Reshaping a minibinder against a bacterial transposase

The target is a bacterial transposase, or possibly one domain of it: MLTPQHIWLAREPVDMRRGIDTLTQYITDHLHQPWQGEAAFVFCNKARSRIKVLRWDKHGVWLCLRRLHQGHFIWPRQGDVAWLLSPEQADWLMKGIDWQRVDGLDLTGWK

The starting binder has 64 residues: MSFREMVELFKSAKSKEELRRRAREQARELRARGLSEEASKSYVNSALIRAAREGEVDLSFLNQ

Folding the sequences together gives this model.
Amino acid sequence: MLTPQHIWLAREPVDMRRGIDTLTQYITDHLHQPWQGEAAFVFCNKARSRIKVLRWDKHGVWLCLRRLHQGHFIWPRQGDVAWLLSPEQADWLMKGIDWQRVDGLDLTGWK
Amino acid sequence: MSFREMVELFKSAKSKEELRRRAREQARELRARGLSEEASKSYVNSALIRAAREGEVDLSFLNQ
């Protein structure tokens, strides 16, 4: 399974009962799909206990549910309505790690 | 530019000044594509971290 070209995180929580079609409509209506192609979108419930990953390729779409054995997903509560994630950030997110922080580095220090 | 290409760009920098310039340039390019300043910097920082893990890249400019 290929890594998608673009990985987007939706800031606002969604109802985890939504399926492929309703989440796709949400992307269209609220996330302004600024980049098209092979993409994945990650959605979270209000409690941050579950995520759904909606992933397109040239033949179809997958919807996957993920929950952690322990802990919750760390999610932005302010800022952009959709966040572009690098592959490194997506990996951290999937493990419940704070994907915006880096051990030993002050991420606010450069302009 | 892909994430892998960005990581390789940062690994090839020969000085802190060159690395800082490249990081700023990449963040500007992401902003030009529509990302906020915060999101652009966050993305670029993840590439800098990967570059540091794969090679001897000095990230000390992030503390200034």

The binder's third helix lies along the target's Trp83 to Ser86, Glu88, Gln89 and Trp92, and its second and third helices both meet the target's tail around Trp110. All structures and outcomes here are computed, and none has been tested experimentally. Each mutant is compared with the template, the best design so far. Substitutions are always in the binder, and target residues are identified as such.

Problem: What follows from alanine in place of Leu35, lysine in place of Ile49 and isoleucine in place of Gln64?

Solution: The mutant is predicted to weaken binding, and cannot be placed reliably. Leu35 lay against target Leu84 and Ile49 against target Trp92, while Gln64 had no steady partner. Losing hydrophobic contact is a plausible cause.

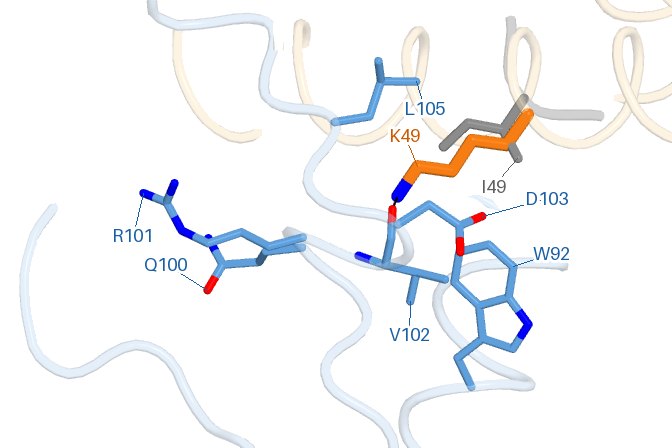
Lysine in place of Ile49 near target Trp92 and Val102, with the old side chain gray, the new one orange and target residues blue. The close-ups each come from a single predicted structure, whose polar contacts are dashed; the description keeps to bonds found in a majority of the models.

Problem: What about leucine in place of Asn45 and isoleucine in place of Asn63?

Solution: The pair is predicted to strengthen binding and becomes the template. In the third helix, Leu45 keeps contact with target Leu107 but gives up asparagine's hydrogen bond to target Trp110. Loop residue Ile63 only grazes the target. A nonpolar side chain may suit this leucine neighbor better, though neither substitution is isolated.

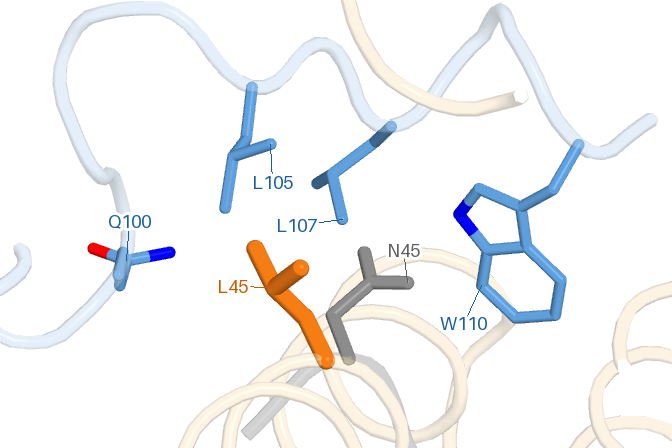
Leucine in place of Asn45, beside target Leu105, Leu107 and Trp110.

Problem: How does tryptophan in place of Ala23 fare?

Solution: It is predicted to weaken binding greatly, leaving no dependable arrangement. Ala23, in the second helix, sits against target Trp110, where a large ring may be hard to accommodate.

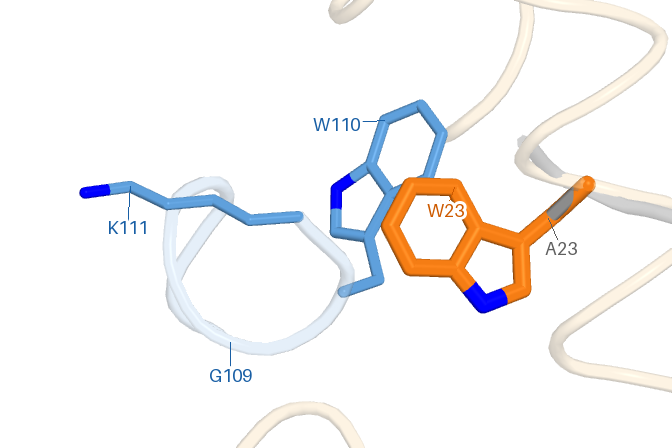
Tryptophan in place of Ala23, overlaid on the template's pose near target Trp110.

Problem: What happens with tyrosine in place of Ala39 and isoleucine in place of Val44?

Solution: Predicted binding weakens sharply, and the binder's position becomes uncertain. Ala39 touched target Trp83 and Val44 touched target Trp110. Both third-helix side chains grow, so either could crowd its partner.

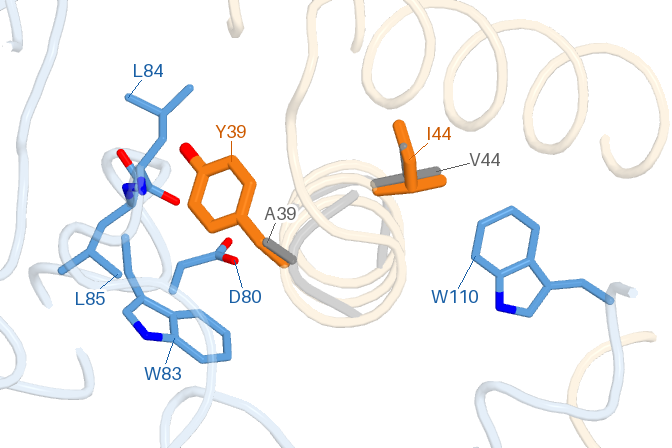
Tyrosine in place of Ala39 and isoleucine in place of Val44, overlaid on the template's pose near target Trp83 and Trp110.

Problem: What comes of isoleucine in place of Ala27 and phenylalanine in place of Arg33?

Solution: These second-helix substitutions are predicted to strengthen binding, and both are kept. Ile27 offers target Trp110 a larger nonpolar side chain, although Val44 loses that contact. Phe33 reaches target Trp8, whereas arginine had no lasting partner. Either could help by burying hydrophobic surface.

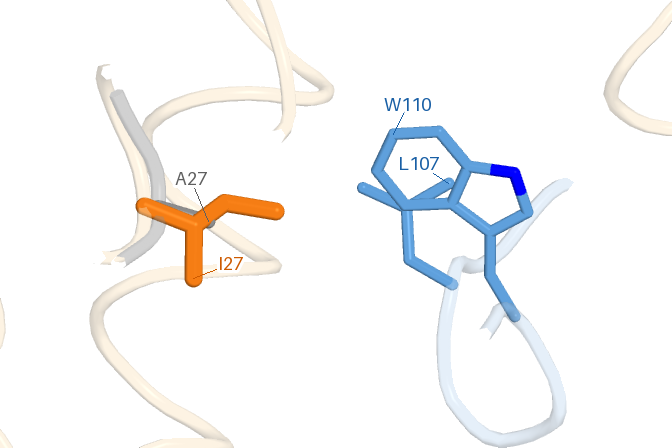
Isoleucine in place of Ala27, near target Leu107 and Trp110.

Problem: How do tryptophan in place of Ala23 and asparagine in place of Leu45 fare?

Solution: They are predicted to weaken binding. Trp23 meets target Trp110, but the binder shifts, and Arg24 and Ile27 lose that ring. Asn45 retains target Leu107 but loses target Leu105, so both substitutions may cost nonpolar contact.

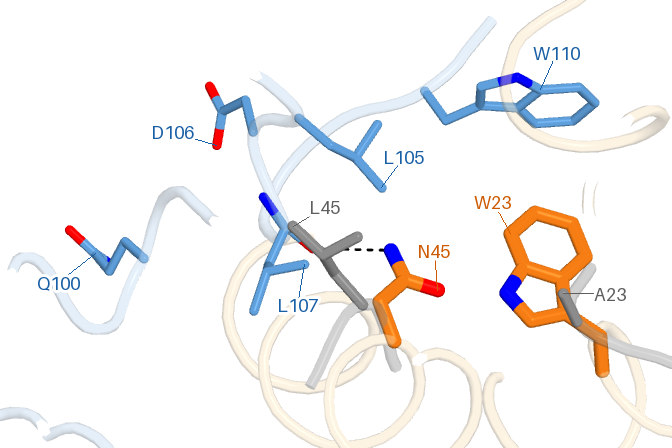
Asparagine in place of Leu45 and tryptophan in place of Ala23, with target Leu105, Leu107 and Trp110.

Problem: What about tryptophan in place of Ala23 with aspartate in place of Lys41?

Solution: Predicted binding is about the same, and the template stays. In the third helix, Asp41 trades lysine's hydrogen bonds to the target's backbone for a salt bridge with target Lys111. Trp23 touches target Leu107, Trp110 and Lys111, while Arg24 and Ile27 again lose target Trp110. Gains and losses may cancel.

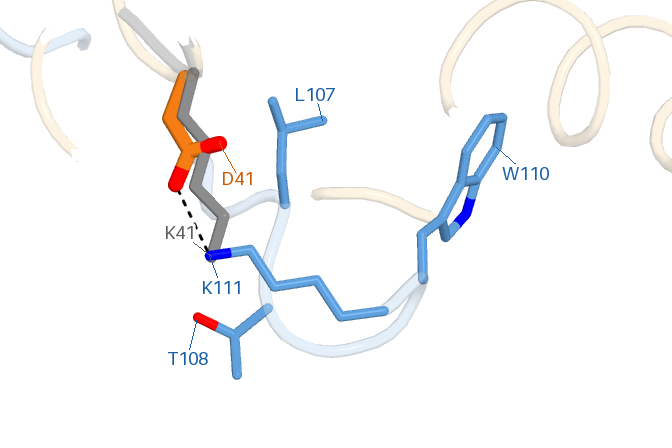
Aspartate in place of Lys41, near target Leu107 and Lys111.

Problem: What follows from arginine in place of Glu37 and aspartate in place of Lys41?

Solution: This pair is predicted to weaken binding greatly. Asp41 again pairs with target Lys111, but Arg37 brings a positive charge near that same lysine, where glutamate had no steady contact. Repulsion is a likely explanation.

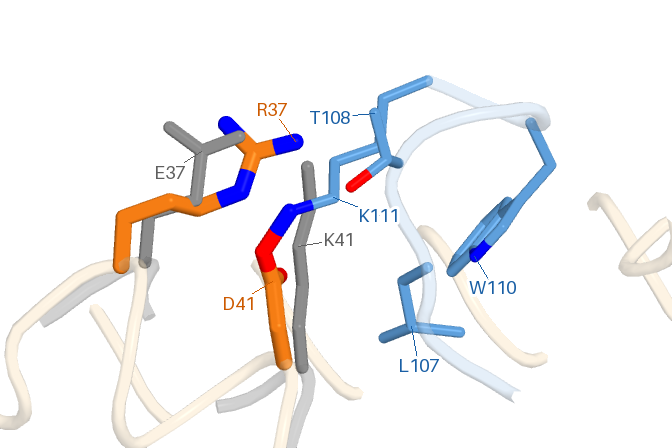
Aspartate in place of Lys41 and arginine in place of Glu37, near target Lys111.

Problem: What happens with serine in place of Glu38 and methionine in place of Leu45?

Solution: Binding is predicted to weaken. Glu38 rested against target Trp83 and hydrogen-bonded to target Gln100, whereas the short serine hardly reaches the surface. Met45 exchanges target Leu105 for target Trp110. Either change could be responsible.

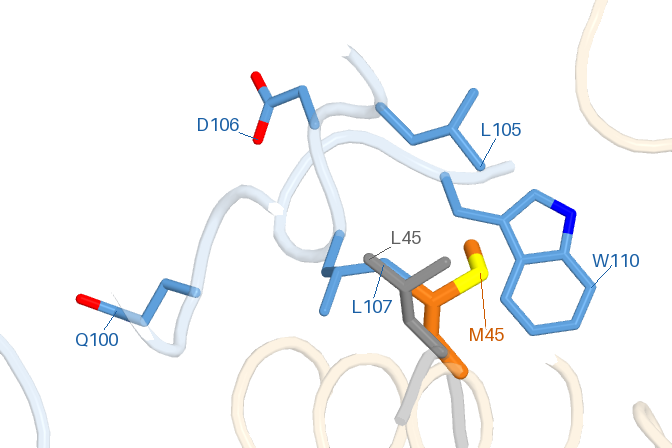
Methionine in place of Leu45, among target Leu105, Leu107 and Trp110.

Problem: What comes of lysine in place of Arg20, tryptophan in place of Ala23 and asparagine in place of Leu45?

Solution: Together they are predicted to weaken binding. Trp23 touches target Trp110 and Lys111, but binder positions 20, 24 and 27 all lose the target's ring, and Asn45 loses target Leu105. The hold on the tail appears looser.

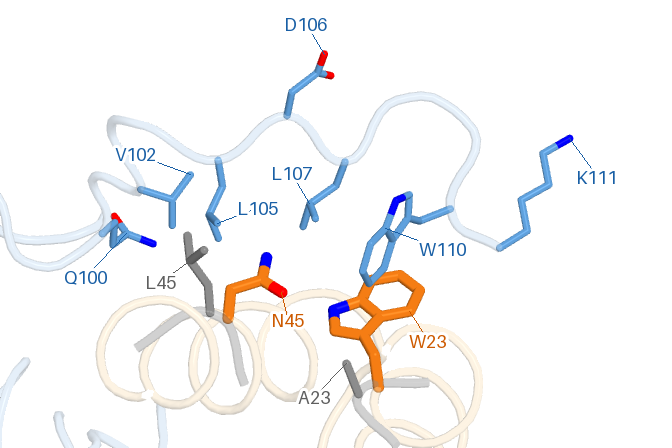
Asparagine in place of Leu45 and tryptophan in place of Ala23, with target Leu107, Trp110 and Lys111.

Problem: How do histidine in place of Lys41 and tyrosine in place of Leu45 fare?

Solution: Much weaker binding is predicted. His41 touches target Trp110 but lacks lysine's hydrogen bonds to the target's backbone. Tyr45 keeps target Leu105 and Leu107, yet Ile49 loses target Val102 and Leu62 loses target Leu107, suggesting that the added bulk disturbs neighboring contacts.

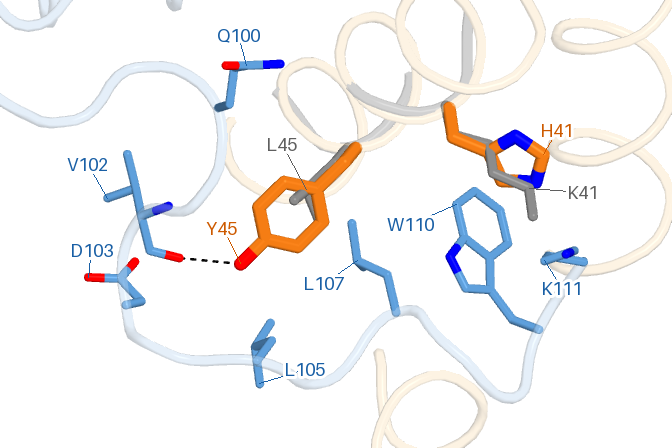
Tyrosine in place of Leu45 and histidine in place of Lys41, with target Leu105, Leu107 and Trp110.

Problem: What does lysine in place of Arg20 do alone?

Solution: Predicted binding is essentially unchanged, so the template stands. Both long, positive side chains lie against target Trp110. A new salt bridge between Arg53 and target Asp103 brings no evident benefit.

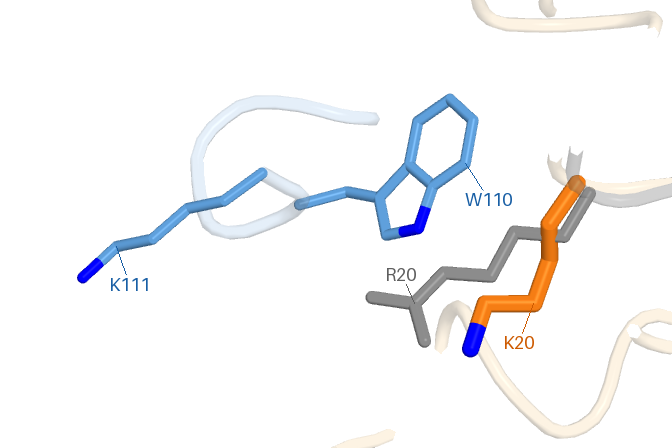
Lysine in place of Arg20, near target Trp110 and Lys111.

Problem: What does valine in place of Leu45 do?

Solution: It is predicted to strengthen binding and enters the template. Val45 keeps target Leu105 and exchanges target Leu107 for target Trp110, which Val44 and Leu48 now also reach. A smaller side chain that remains nonpolar may let the tail settle closer to the third helix.

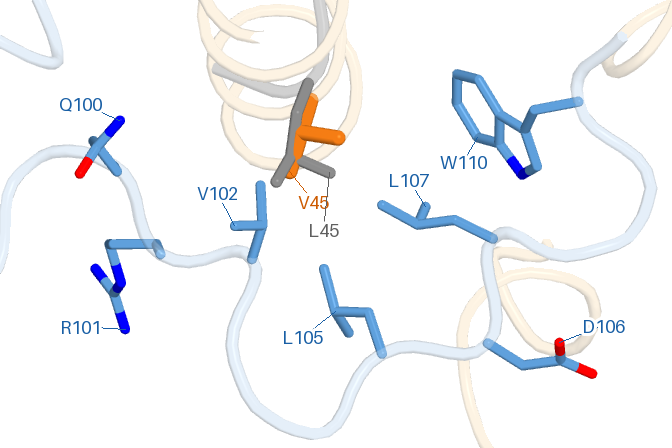
Valine in place of Leu45, among target Leu105, Leu107 and Trp110.

Problem: How does tryptophan in place of Ala23 fare on this template?

Solution: Binding is predicted to weaken greatly. Trp23 touches target Trp110, but Ile27 loses it, and Arg24 loses a hydrogen bond to the backbone of target Gly109. The large ring seems to displace contacts that alanine permits.

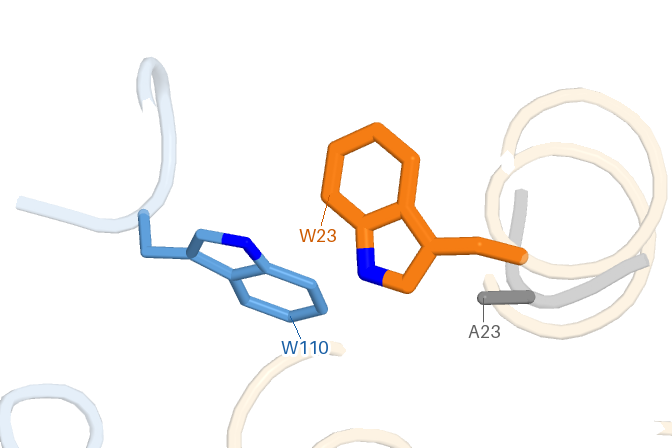
Tryptophan in place of Ala23, beside target Trp110.

Problem: What about valine in place of Ser42, lysine in place of Tyr43 and glutamate in place of Leu62?

Solution: The mutant is predicted to weaken binding severely, with no trustworthy placement. Ser42 hydrogen-bonded to target Gln89 and Gln100, Tyr43 covered target Leu84 to Ser86, and Leu62 met target Trp110. Removing serine's hydroxyl and putting charges at nonpolar contacts could each contribute.

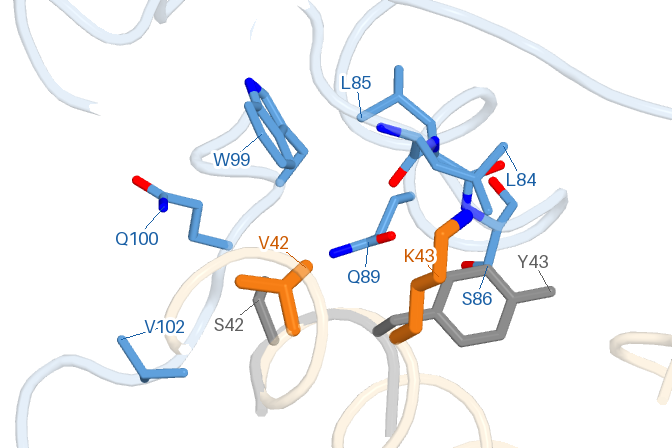
Valine in place of Ser42 and lysine in place of Tyr43, overlaid on the template's pose near target Leu84 and Gln89.

Problem: What follows from tyrosine in place of Leu35, glycine in place of Ser46 and asparagine in place of Ile63?

Solution: Predicted binding weakens greatly, and no reliable complex emerges. Leu35 touched target Leu84, while Ile63 only brushed target Asp106. Ser46 hydrogen-bonded to target Ser86 and fitted against target Glu88, Gln89 and Trp92. Glycine lacks that hydroxyl and tends to destabilize helices, but its share of the loss is unknown.

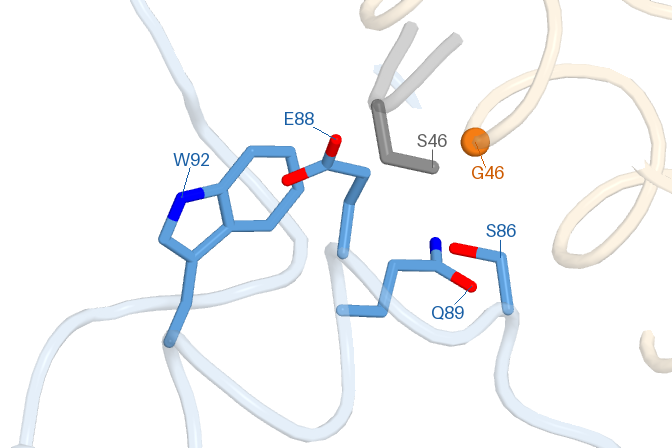
Glycine in place of Ser46, with target Ser86, Glu88, Gln89 and Trp92.

Problem: What happens with lysine in place of Arg20, proline in place of Leu35 and aspartate in place of Lys41?

Solution: The combination is predicted to strengthen binding, and all three carry forward. Lys41 only skimmed the tail in this template, whereas Asp41 meets target Leu107 and forms a salt bridge with target Lys111. Lys20 reaches target Trp110, loop residue Pro35 keeps target Leu84, and Phe33 gains target His6 and Trp8. Aspartate may help here because lysine had no hydrogen bonds left to surrender, but its effect is not isolated.

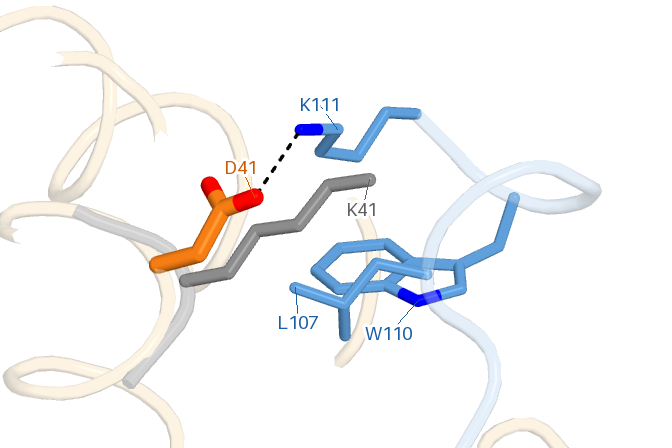
Aspartate in place of Lys41, with target Leu107, Trp110 and Lys111.

Problem: What does proline in place of Tyr43 do?

Solution: It is predicted to weaken binding drastically, and the binder's placement is unresolved. Proline removes the ring that covered target Leu84 to Ser86. Lacking a backbone amide hydrogen, it probably also disrupts the third helix.

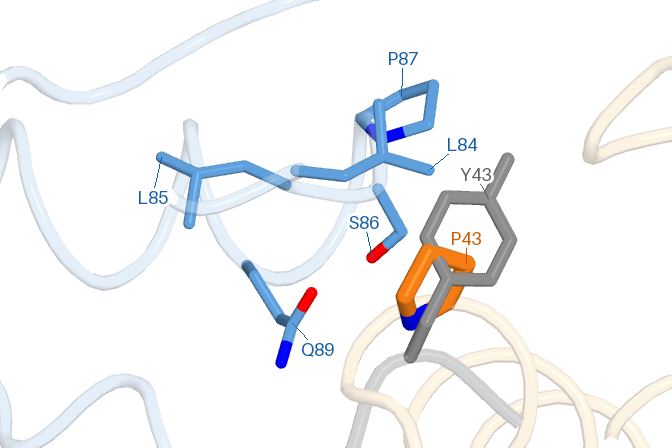
Proline in place of Tyr43, overlaid on the template's pose near target Leu84, Leu85 and Ser86.

Problem: How does glutamine in place of Glu38 fare?

Solution: Weaker binding is predicted. Both side chains rest against target Trp83, so the contacts do not explain the difference.

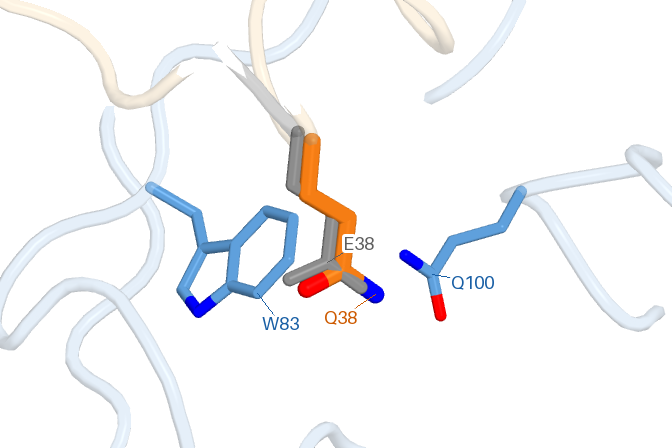
Glutamine in place of Glu38, near target Trp83 and Gln100.

The best design overall carries Lys20, Ile27, Phe33, Pro35, Asp41, Val45 and Ile63. It is predicted to bind far more strongly than the starting binder, with a confidently modelled interface.

Its sequence is: MSFREMVELFKSAKSKEELKRRAREQIRELRAFGPSEEASDSYVVSALIRAAREGEVDLSFLIQ

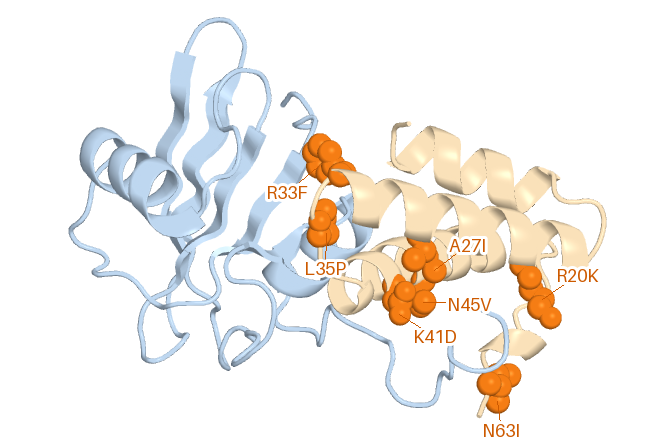
The final complex, with the target pale blue, the binder pale orange and side chains that differ from the start as orange spheres.

The predictions favor a binder that surrounds target Trp110 without crowding it, using Lys20, Ala23, Arg24, Ile27, Phe61 and Leu62. Position 23 is best kept small, since tryptophan there at most breaks even. Position 45 favors a compact nonpolar side chain near target Leu105 and Leu107, and valine there is the only improvement isolated by a single substitution. Near target Lys111, the best design has acidic residues at positions 37 and 41, both forming salt bridges.

Elsewhere, the favored design keeps Glu38 and a small Ala39 against target Trp83, and an aromatic Tyr43 over target Leu84 to Ser86. Ser42 and Ser46 supply hydrogen bonds to target Gln89 and Ser86, Ile49 covers target Trp92, and Arg50 pairs with target Glu88. Nonpolar Phe33 and Pro35 extend the interface toward target Trp8 and Leu84. Several of these positions change only in groups or never change, so their individual needs are less certain. The predictions argue against proline at position 43 and, more tentatively, against large rings at 39 or 45, glycine at 46, a positive charge at 37, and charges at the hydrophobic contacts of 43, 49 and 62.